Redesigning a minibinder against an ArsR family regulator

Target, an ArsR family transcriptional regulator from a Candidatus Lokiarchaeota archaeon: MDSTDYDDILLLGKVLNSKTCLLILQYLASKDASNQELYEKLKNKTKISYRSSIFEALKRIKKAGLVEKYYNDEDKQIKYRLRYKTFSFDFGKLELEME

Starting binder, 85 residues: GFEEKLAEAEKYAKIVRKTVSRLQKSGDITAAANKLAEKSIDYLEHYEIAANSKKEKGFNKYMLKKAKKKEKEFLKALKAFKASQ

Predicted structure:
């Protein structure tokens, strides 16, 4: 009995239930970005414009496995990038498929 | 200050990335080396966020506390990596 698939599904659900997370994902779909860049771009587009909101949203998105972090030499910053562009979900198998 | 801690984290991130790249090219990459790379990124990121949040005192204090914890985790990973060589 493996409960890992349920945990991954629930983590994705928490991300999809957050406007801040959705805006971050939408931005990352077009451009890799640092925490600071995301804060500057999004700070006036959500009801919560504090740095803590961006930090916590990124943490949630990372925990769900949707992004990865790397050091960008050109900008000398840690940046986030999407691991996947889309997902599909099979209700019968309770299986996520990411691409 | 923050600038010294940030510069130190940046220095380590660069050294670790060069070391990991060399090991990858020579086919000598290990789990300890990959963990070290991961911890160096977390360490640097937390000091970056702390340095950029100086005006938000509550959040800055929280991030500095986390950055110090990530620094300790990195140093532990560095010790483990050196022991594995």
């Amino acid at each position: 009995m493996d409960s890992t698939d349920y945990d991954d599904i629930l983590l994705l659900g928490k991300v999809l239930n957050s406007k801040t997370c959705l805006l971050i994902l939408q931005y990352l779909a077009s451009k890799d970005a640092s925490n600071q860049e995301l804060y500057e771009k999004l700070k006036n587009k959500t009801k919560i414009s504090y740095r803590s909101s961006i930090f916590e949203a990124l943490k949630r998105i990372k925990k769900a496995g949707l992004v990865e972090k790397y050091y960008n030499d050109e900008d000398k910053q840690i940046k986030y990038r999407l691991r996947y562009k889309t997902f599909s979900f099979d209700f019968g198998k309770l299986e996520l498929e990411m691409e | 200050g923050f600038e010294e801690k940030l510069a130190e984290a940046e220095k380590y991130a660069k050294i670790v990335r060069k070391t990991v790249s060399r090991l990858q090219k020579s086919g000598d990459i290990t789990a300890a080396a990959n963990k070290l790379a991961e911890k160096s990124i977390d360490y640097l990121e937390h000091y970056e966020i702390a340095a950029n949040s100086k005006k938000e005192k509550g959040f800055n204090k929280y991030m500095l506390k986390k950055a110090k914890k990530k620094e300790k985790e990195f140093l532990k990973a560095l010790k483990a990596f050196k022991a594995s060589q």

The target site has a strand region and a largely helical patch. The strands present K69, Y71, I78 and Y80, with D73, K76 and Q77 nearby, to the binder's helices 1 and 2. The patch, including target N35, Q36, R51, S52 and F55, meets the binder's later helix 2 residues, the following loop and helix 3. Every structure and binding effect here is computed, not measured. All swaps are in the binder, and each mutant is built on and compared with the best design so far.

1. Following N52G/E56R, predicted binding is reduced. Binder N52, on helix 2, normally rests against target Q36 and makes a backbone hydrogen bond to R51, while binder E56, in the loop, forms a salt bridge with that arginine. The mutant has no reliable pose. Charge repulsion and a helix loosened by glycine are both plausible causes.

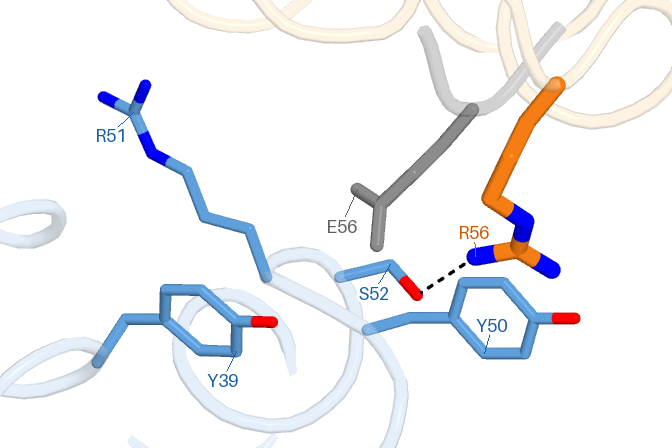
E56R near target Y50, R51 and S52, with the old side chain gray, the new one orange and target residues blue. In every panel, a dashed line is a polar contact in that particular model; the text goes by what most predictions agree on, which may be fewer bonds.

2. K14G/E45A leaves predicted affinity about flat. On helix 1, G14 gives up most of the lysine's contact with target Y71, though binder A13 now meets that ring. On helix 2, A45 still touches target I78 but loses the salt bridge to K69 and hydrogen bond to Y80. Removing a positive charge near target K76 may offset these losses.

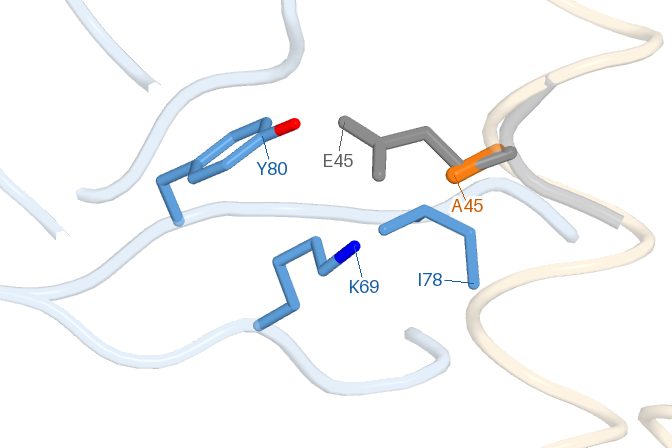
E45A beside target K69, I78 and Y80.

3. With R17S/E45D, predicted affinity increases greatly, making this the best design so far. S17, on helix 1, drops the arginine's salt bridge to target D73 and only grazes Y71, which binder A13 now contacts. The shorter D45 keeps its bonds to target K69 and Y80. Removing bulk might let helix 1 sit more comfortably, but the contacts do not explain so large a gain.

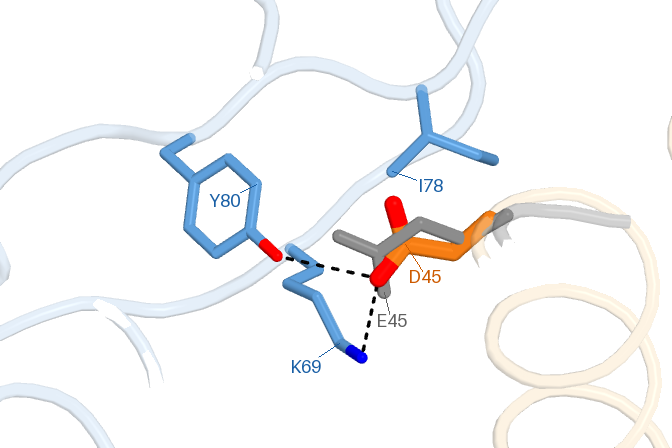
E45D beside target K69, I78 and Y80.

4. The E56I/F59Y variant is predicted to bind far less strongly, and cannot be placed with confidence. Isoleucine cannot supply the salt bridge or a side-chain hydrogen bond to target R51. Binder F59, on helix 3, lies against target R51, S52 and F55, where an added hydroxyl may not fit. Either swap could be responsible.

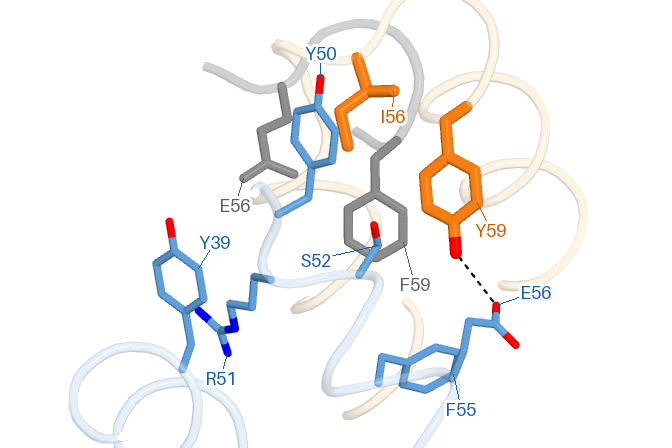
F59Y and E56I near target Y50, R51, S52 and F55.

5. The next change is D45I/M63I, and the computed outcome is a steep decline, with no dependable pose. I45 cannot bond to target K69 or Y80, but neither could the tolerated alanine. That points toward shape: a branched side chain may fit poorly at 45, or at 63, where helix 3's flexible methionine leans on target F55.

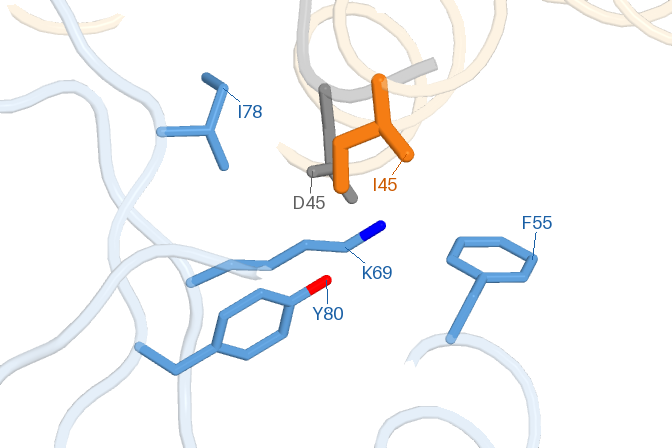
D45I with target F55, K69, I78 and Y80.

6. D45E/I49V comes out roughly neutral for predicted binding and is not kept. E45 makes the same bonds to target K69 and Y80 as aspartate. V49, on helix 2, still reaches target N35 and F55, although binder K66 loses contact with F55. Both positions seem to accept a small change in length.

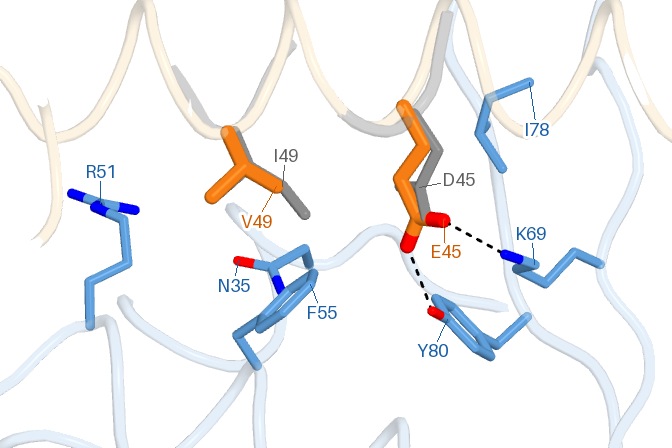
D45E and I49V near target N35, F55, K69, I78 and Y80.

7. Following A13N/E48K, modelled binding is sharply reduced. Binder E48, on helix 2, lies along target Q77 and I78 and hydrogen-bonds to the I78 backbone. Lysine trades all this for a bond to the backbone of target K76, probably because it cannot accept a hydrogen bond as a carboxylate does. Binder N13 and K14 also lose their packing against target Y71, so both helices are affected.

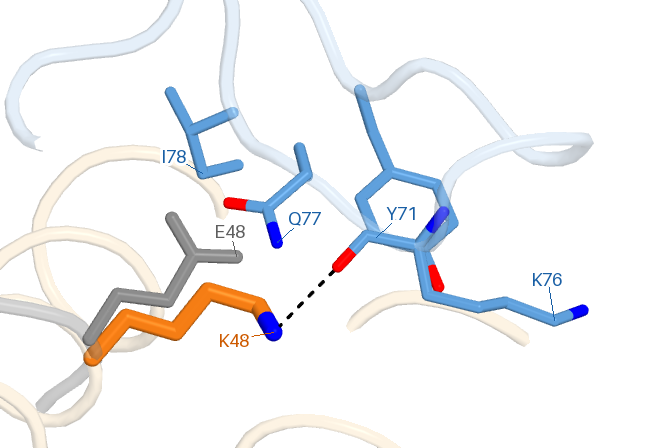
E48K beside target K76, Q77 and I78.

8. D45F/I49S sends predicted affinity far down, and no convincing complex emerges. A bulky ring replaces the acid between target K69 and Y80, while serine removes most of the nonpolar surface facing target F55. Crowding at one position or lost packing at the other could each account for this.

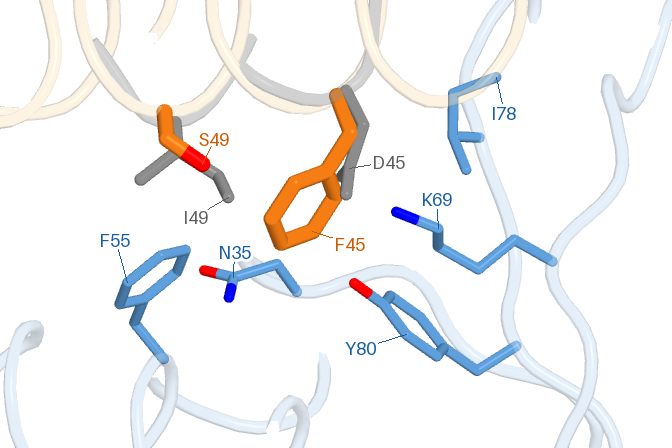
D45F and I49S, overlaid on the earlier design's pose, near target N35, F55, K69 and Y80.

9. With F59L/M63V, predicted affinity decreases greatly and the pose becomes uncertain. Both original side chains contact target F55 from helix 3. Their replacements are still hydrophobic but smaller, which suggests that this patch needs the right reach and shape as well as nonpolar character.

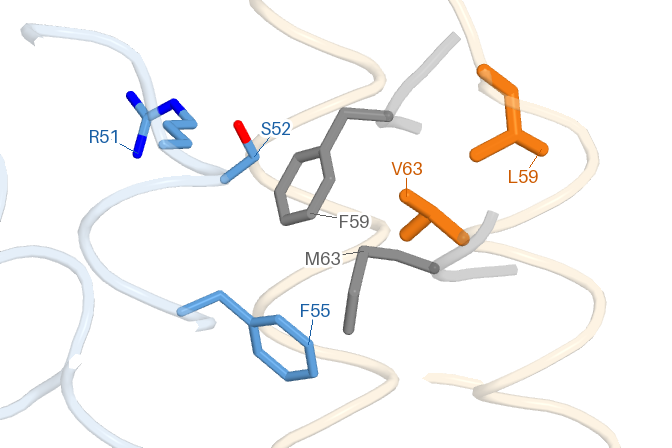
F59L and M63V, overlaid on the earlier design's pose, near target R51, S52 and F55.

10. The K14I/N52E variant is expected to bind much more weakly, again without a trustworthy pose. Isoleucine puts a branched side chain by target Y71, and glutamate brings extra length and charge to the spot by target Q36 and R51. The earlier tolerance of glycine at 14 casts some suspicion on N52E, but adding a branch is a different test from removing a side chain.

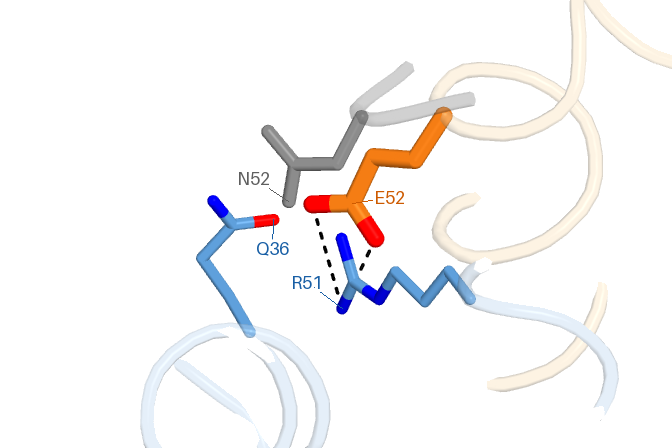
N52E beside target Q36 and R51.

11. Now the change is E10L/A37N, and the predicted outcome is an improvement, so it becomes the best design so far. E10, on helix 1, only brushed target Y71 and K76. Leucine settles against both, and binder S17 now contacts Y71 too. Position 37, on helix 2, has no consistent target contact either way. Nonpolar packing by L10 is the likelier explanation, though it is not tested alone.

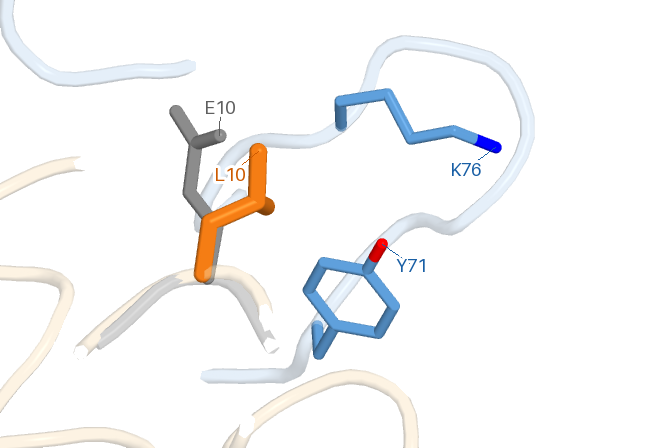
E10L beside target Y71 and K76.

12. E56D/F59E is strongly unfavorable for predicted binding. The shorter D56 still touches target Y50 but loses its hold on R51. Binder E59 hydrogen-bonds to the backbone of target R51 and S52 while leaving F55. Other contacts appear, including binder H46 against target F55, but they apparently cannot replace the aromatic packing and the salt bridge.

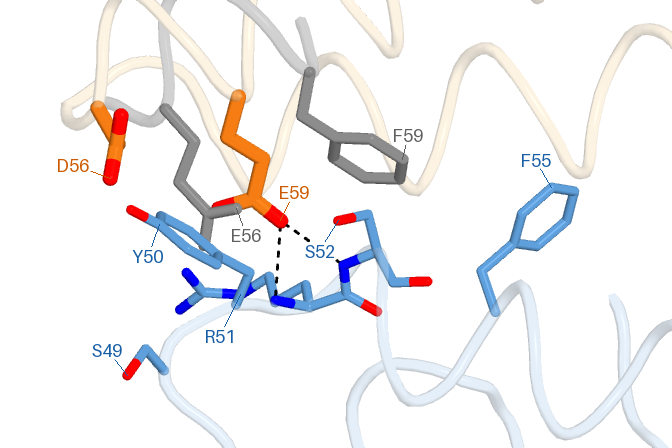
F59E and E56D near target Y50, R51, S52 and F55.

13. Following K14M/F59R, computed binding is much reduced. M14 keeps contact with target Y71 and removes the charge near K76, which looks harmless. Binder R59 abandons target F55 for Y50 and a hydrogen bond to S52. Binder E48 also comes away from target Q77 and I78, suggesting that the disturbance spreads across the interface.

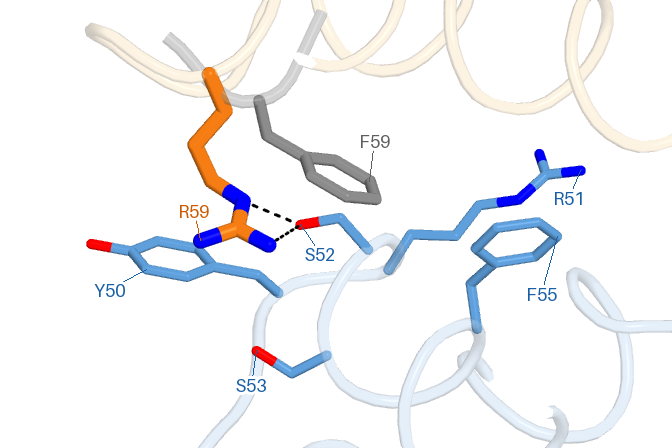
F59R near target Y50, R51, S52 and F55.

14. For L44V/E56R, predicted affinity is far down, with no credible pose. Binder L44, on helix 2, spans target Y71 and I78, and valine may be too short for that job. R56 once more sets a positive charge against target R51. This charge reversal has now accompanied two setbacks, each with a different partner swap.

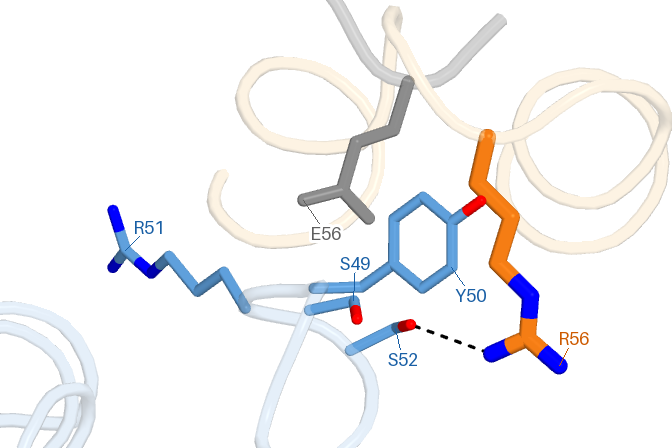
E56R near target Y50, R51 and S52.

15. With L10D/I41F, modelled affinity decreases steeply and the binder cannot be reliably positioned. Aspartate removes leucine's nonpolar contact with target Y71 and K76. Binder I41, on helix 2, fits against target K69, Y70 and I78, where a phenyl ring may be too large. Their separate effects are unknown.

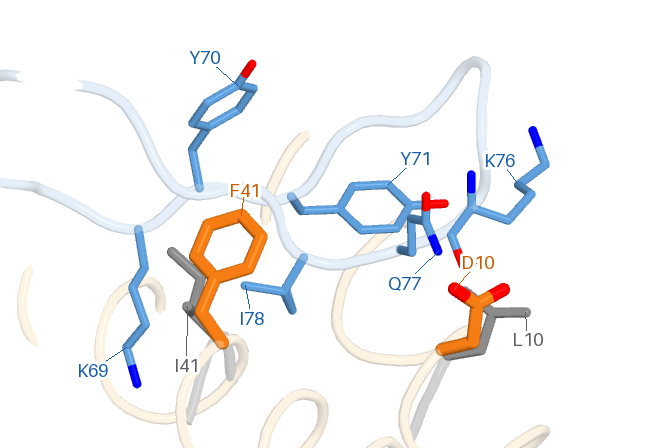
I41F and L10D, overlaid on the earlier design's pose, near target K69, Y70, Y71, K76 and I78.

16. The D42S/F59L variant is predicted to bind far less strongly. S42, on helix 2, loses aspartate's salt bridge to target K69. Binder L59 leaves target R51 and F55 and only skims S52, and binder E48 again detaches from target Q77 and I78. Leucine seems a poor substitute for the ring, though the lost salt bridge may share the blame.

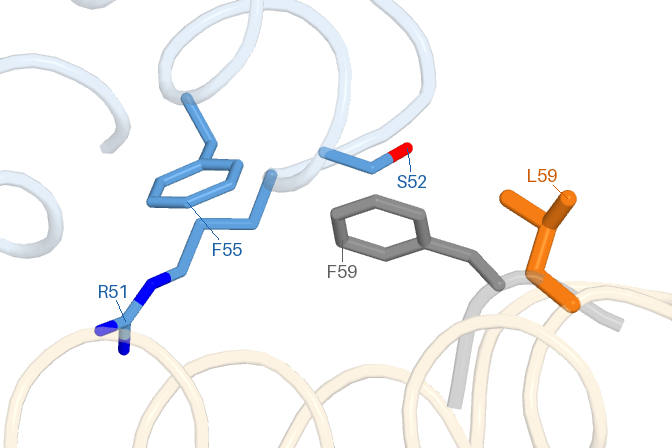
F59L near target R51, S52 and F55.

17. The change K14R/E48K brings a decline in predicted binding. R14 stays on target Y71 and gains a salt bridge to D73, while remaining close to the positive K76. K48 again exchanges the contacts with target Q77 and I78 for a bond to the K76 backbone. Seeing that loss twice suggests that glutamate suits position 48 better.

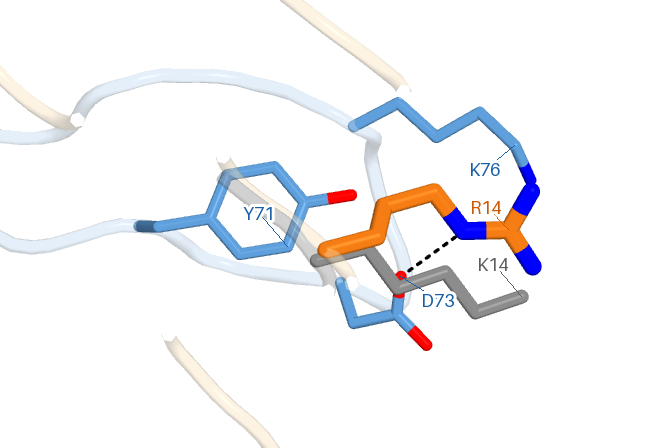
K14R beside target Y71, D73 and K76.

18. E38D/D45E is about neutral for predicted binding and is not carried forward. Position 38, on helix 2, makes no lasting target contact, and E45 keeps the bonds to target K69 and Y80. Glutamate has now twice been restored at little apparent cost, so the large gain in mutant 3 probably owes more to R17S.

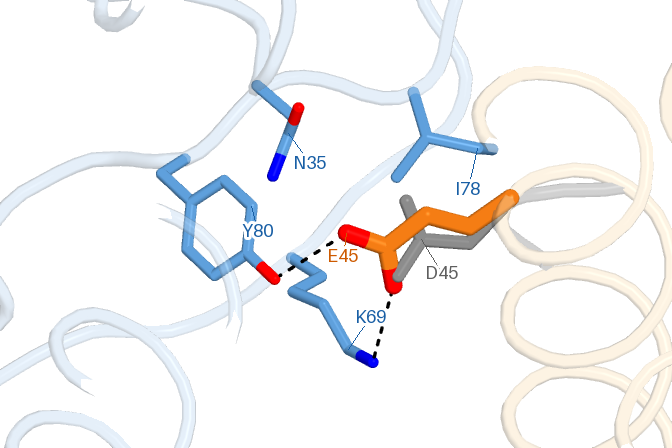
E45 from the D45E swap beside target K69, I78 and Y80.

19. Following I49V/F59W, predicted binding is reduced. V49 retains its contacts with target N35 and F55. Binder W59 keeps target S52 and F55 but loses R51. Since valine was tolerated in mutant 6, the larger ring is the likelier cause. The drop is milder than in the other mutants at 59, perhaps because aromatic contact with target F55 survives.

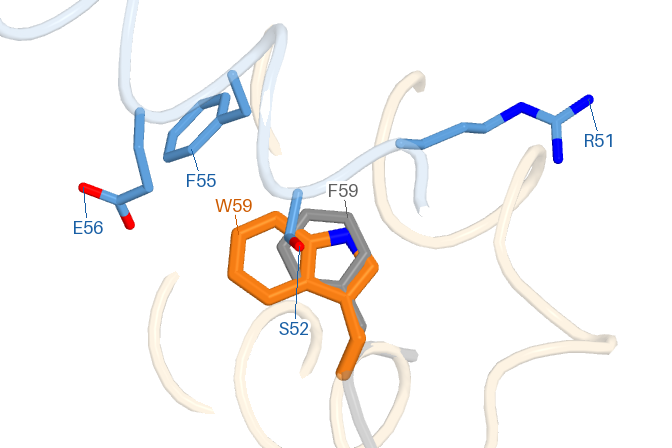
F59W near target R51, S52 and F55.

The best design overall is mutant 11, carrying E10L/R17S/A37N/E45D. It has a confidently modelled interface and is predicted to bind far better than the start.

Final sequence: GFEEKLAEALKYAKIVSKTVSRLQKSGDITAAANKLNEKSIDYLDHYEIAANSKKEKGFNKYMLKKAKKKEKEFLKALKAFKASQ

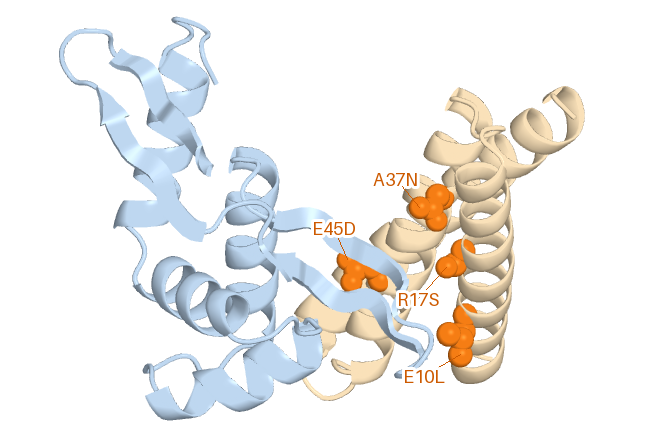
The final complex, with the target pale blue, the binder pale orange and side chains that differ from the start as orange spheres.

So what does this target want? Along its strands, the predictions favor close, mostly nonpolar packing on Y71 and I78, supplied by binder L10, A13, I41 and L44, with a small serine at 17. They favor glutamate at binder 48 for the target's I78 backbone and keeping D42 opposite target K69. Binder 45 takes either acid, and even alanine in one pairing, whereas mutants with large hydrophobic residues there fare badly.

On the helical patch, the predictions favor phenylalanine at binder 59, with methionine at 63 and isoleucine or valine at 49, all covering target F55. Binder N52 and E56 hold the region around target R51.

The things to avoid are positive charge at binder 48 or 56, replacing F59, shrinking L44 or M63, and enlarging I41. Because every swap comes paired with another, these are leanings, strongest where they recur. New salt bridges and hydrogen bonds do not ensure better predicted binding here, and preserving the fit at both parts of the site appears to matter more.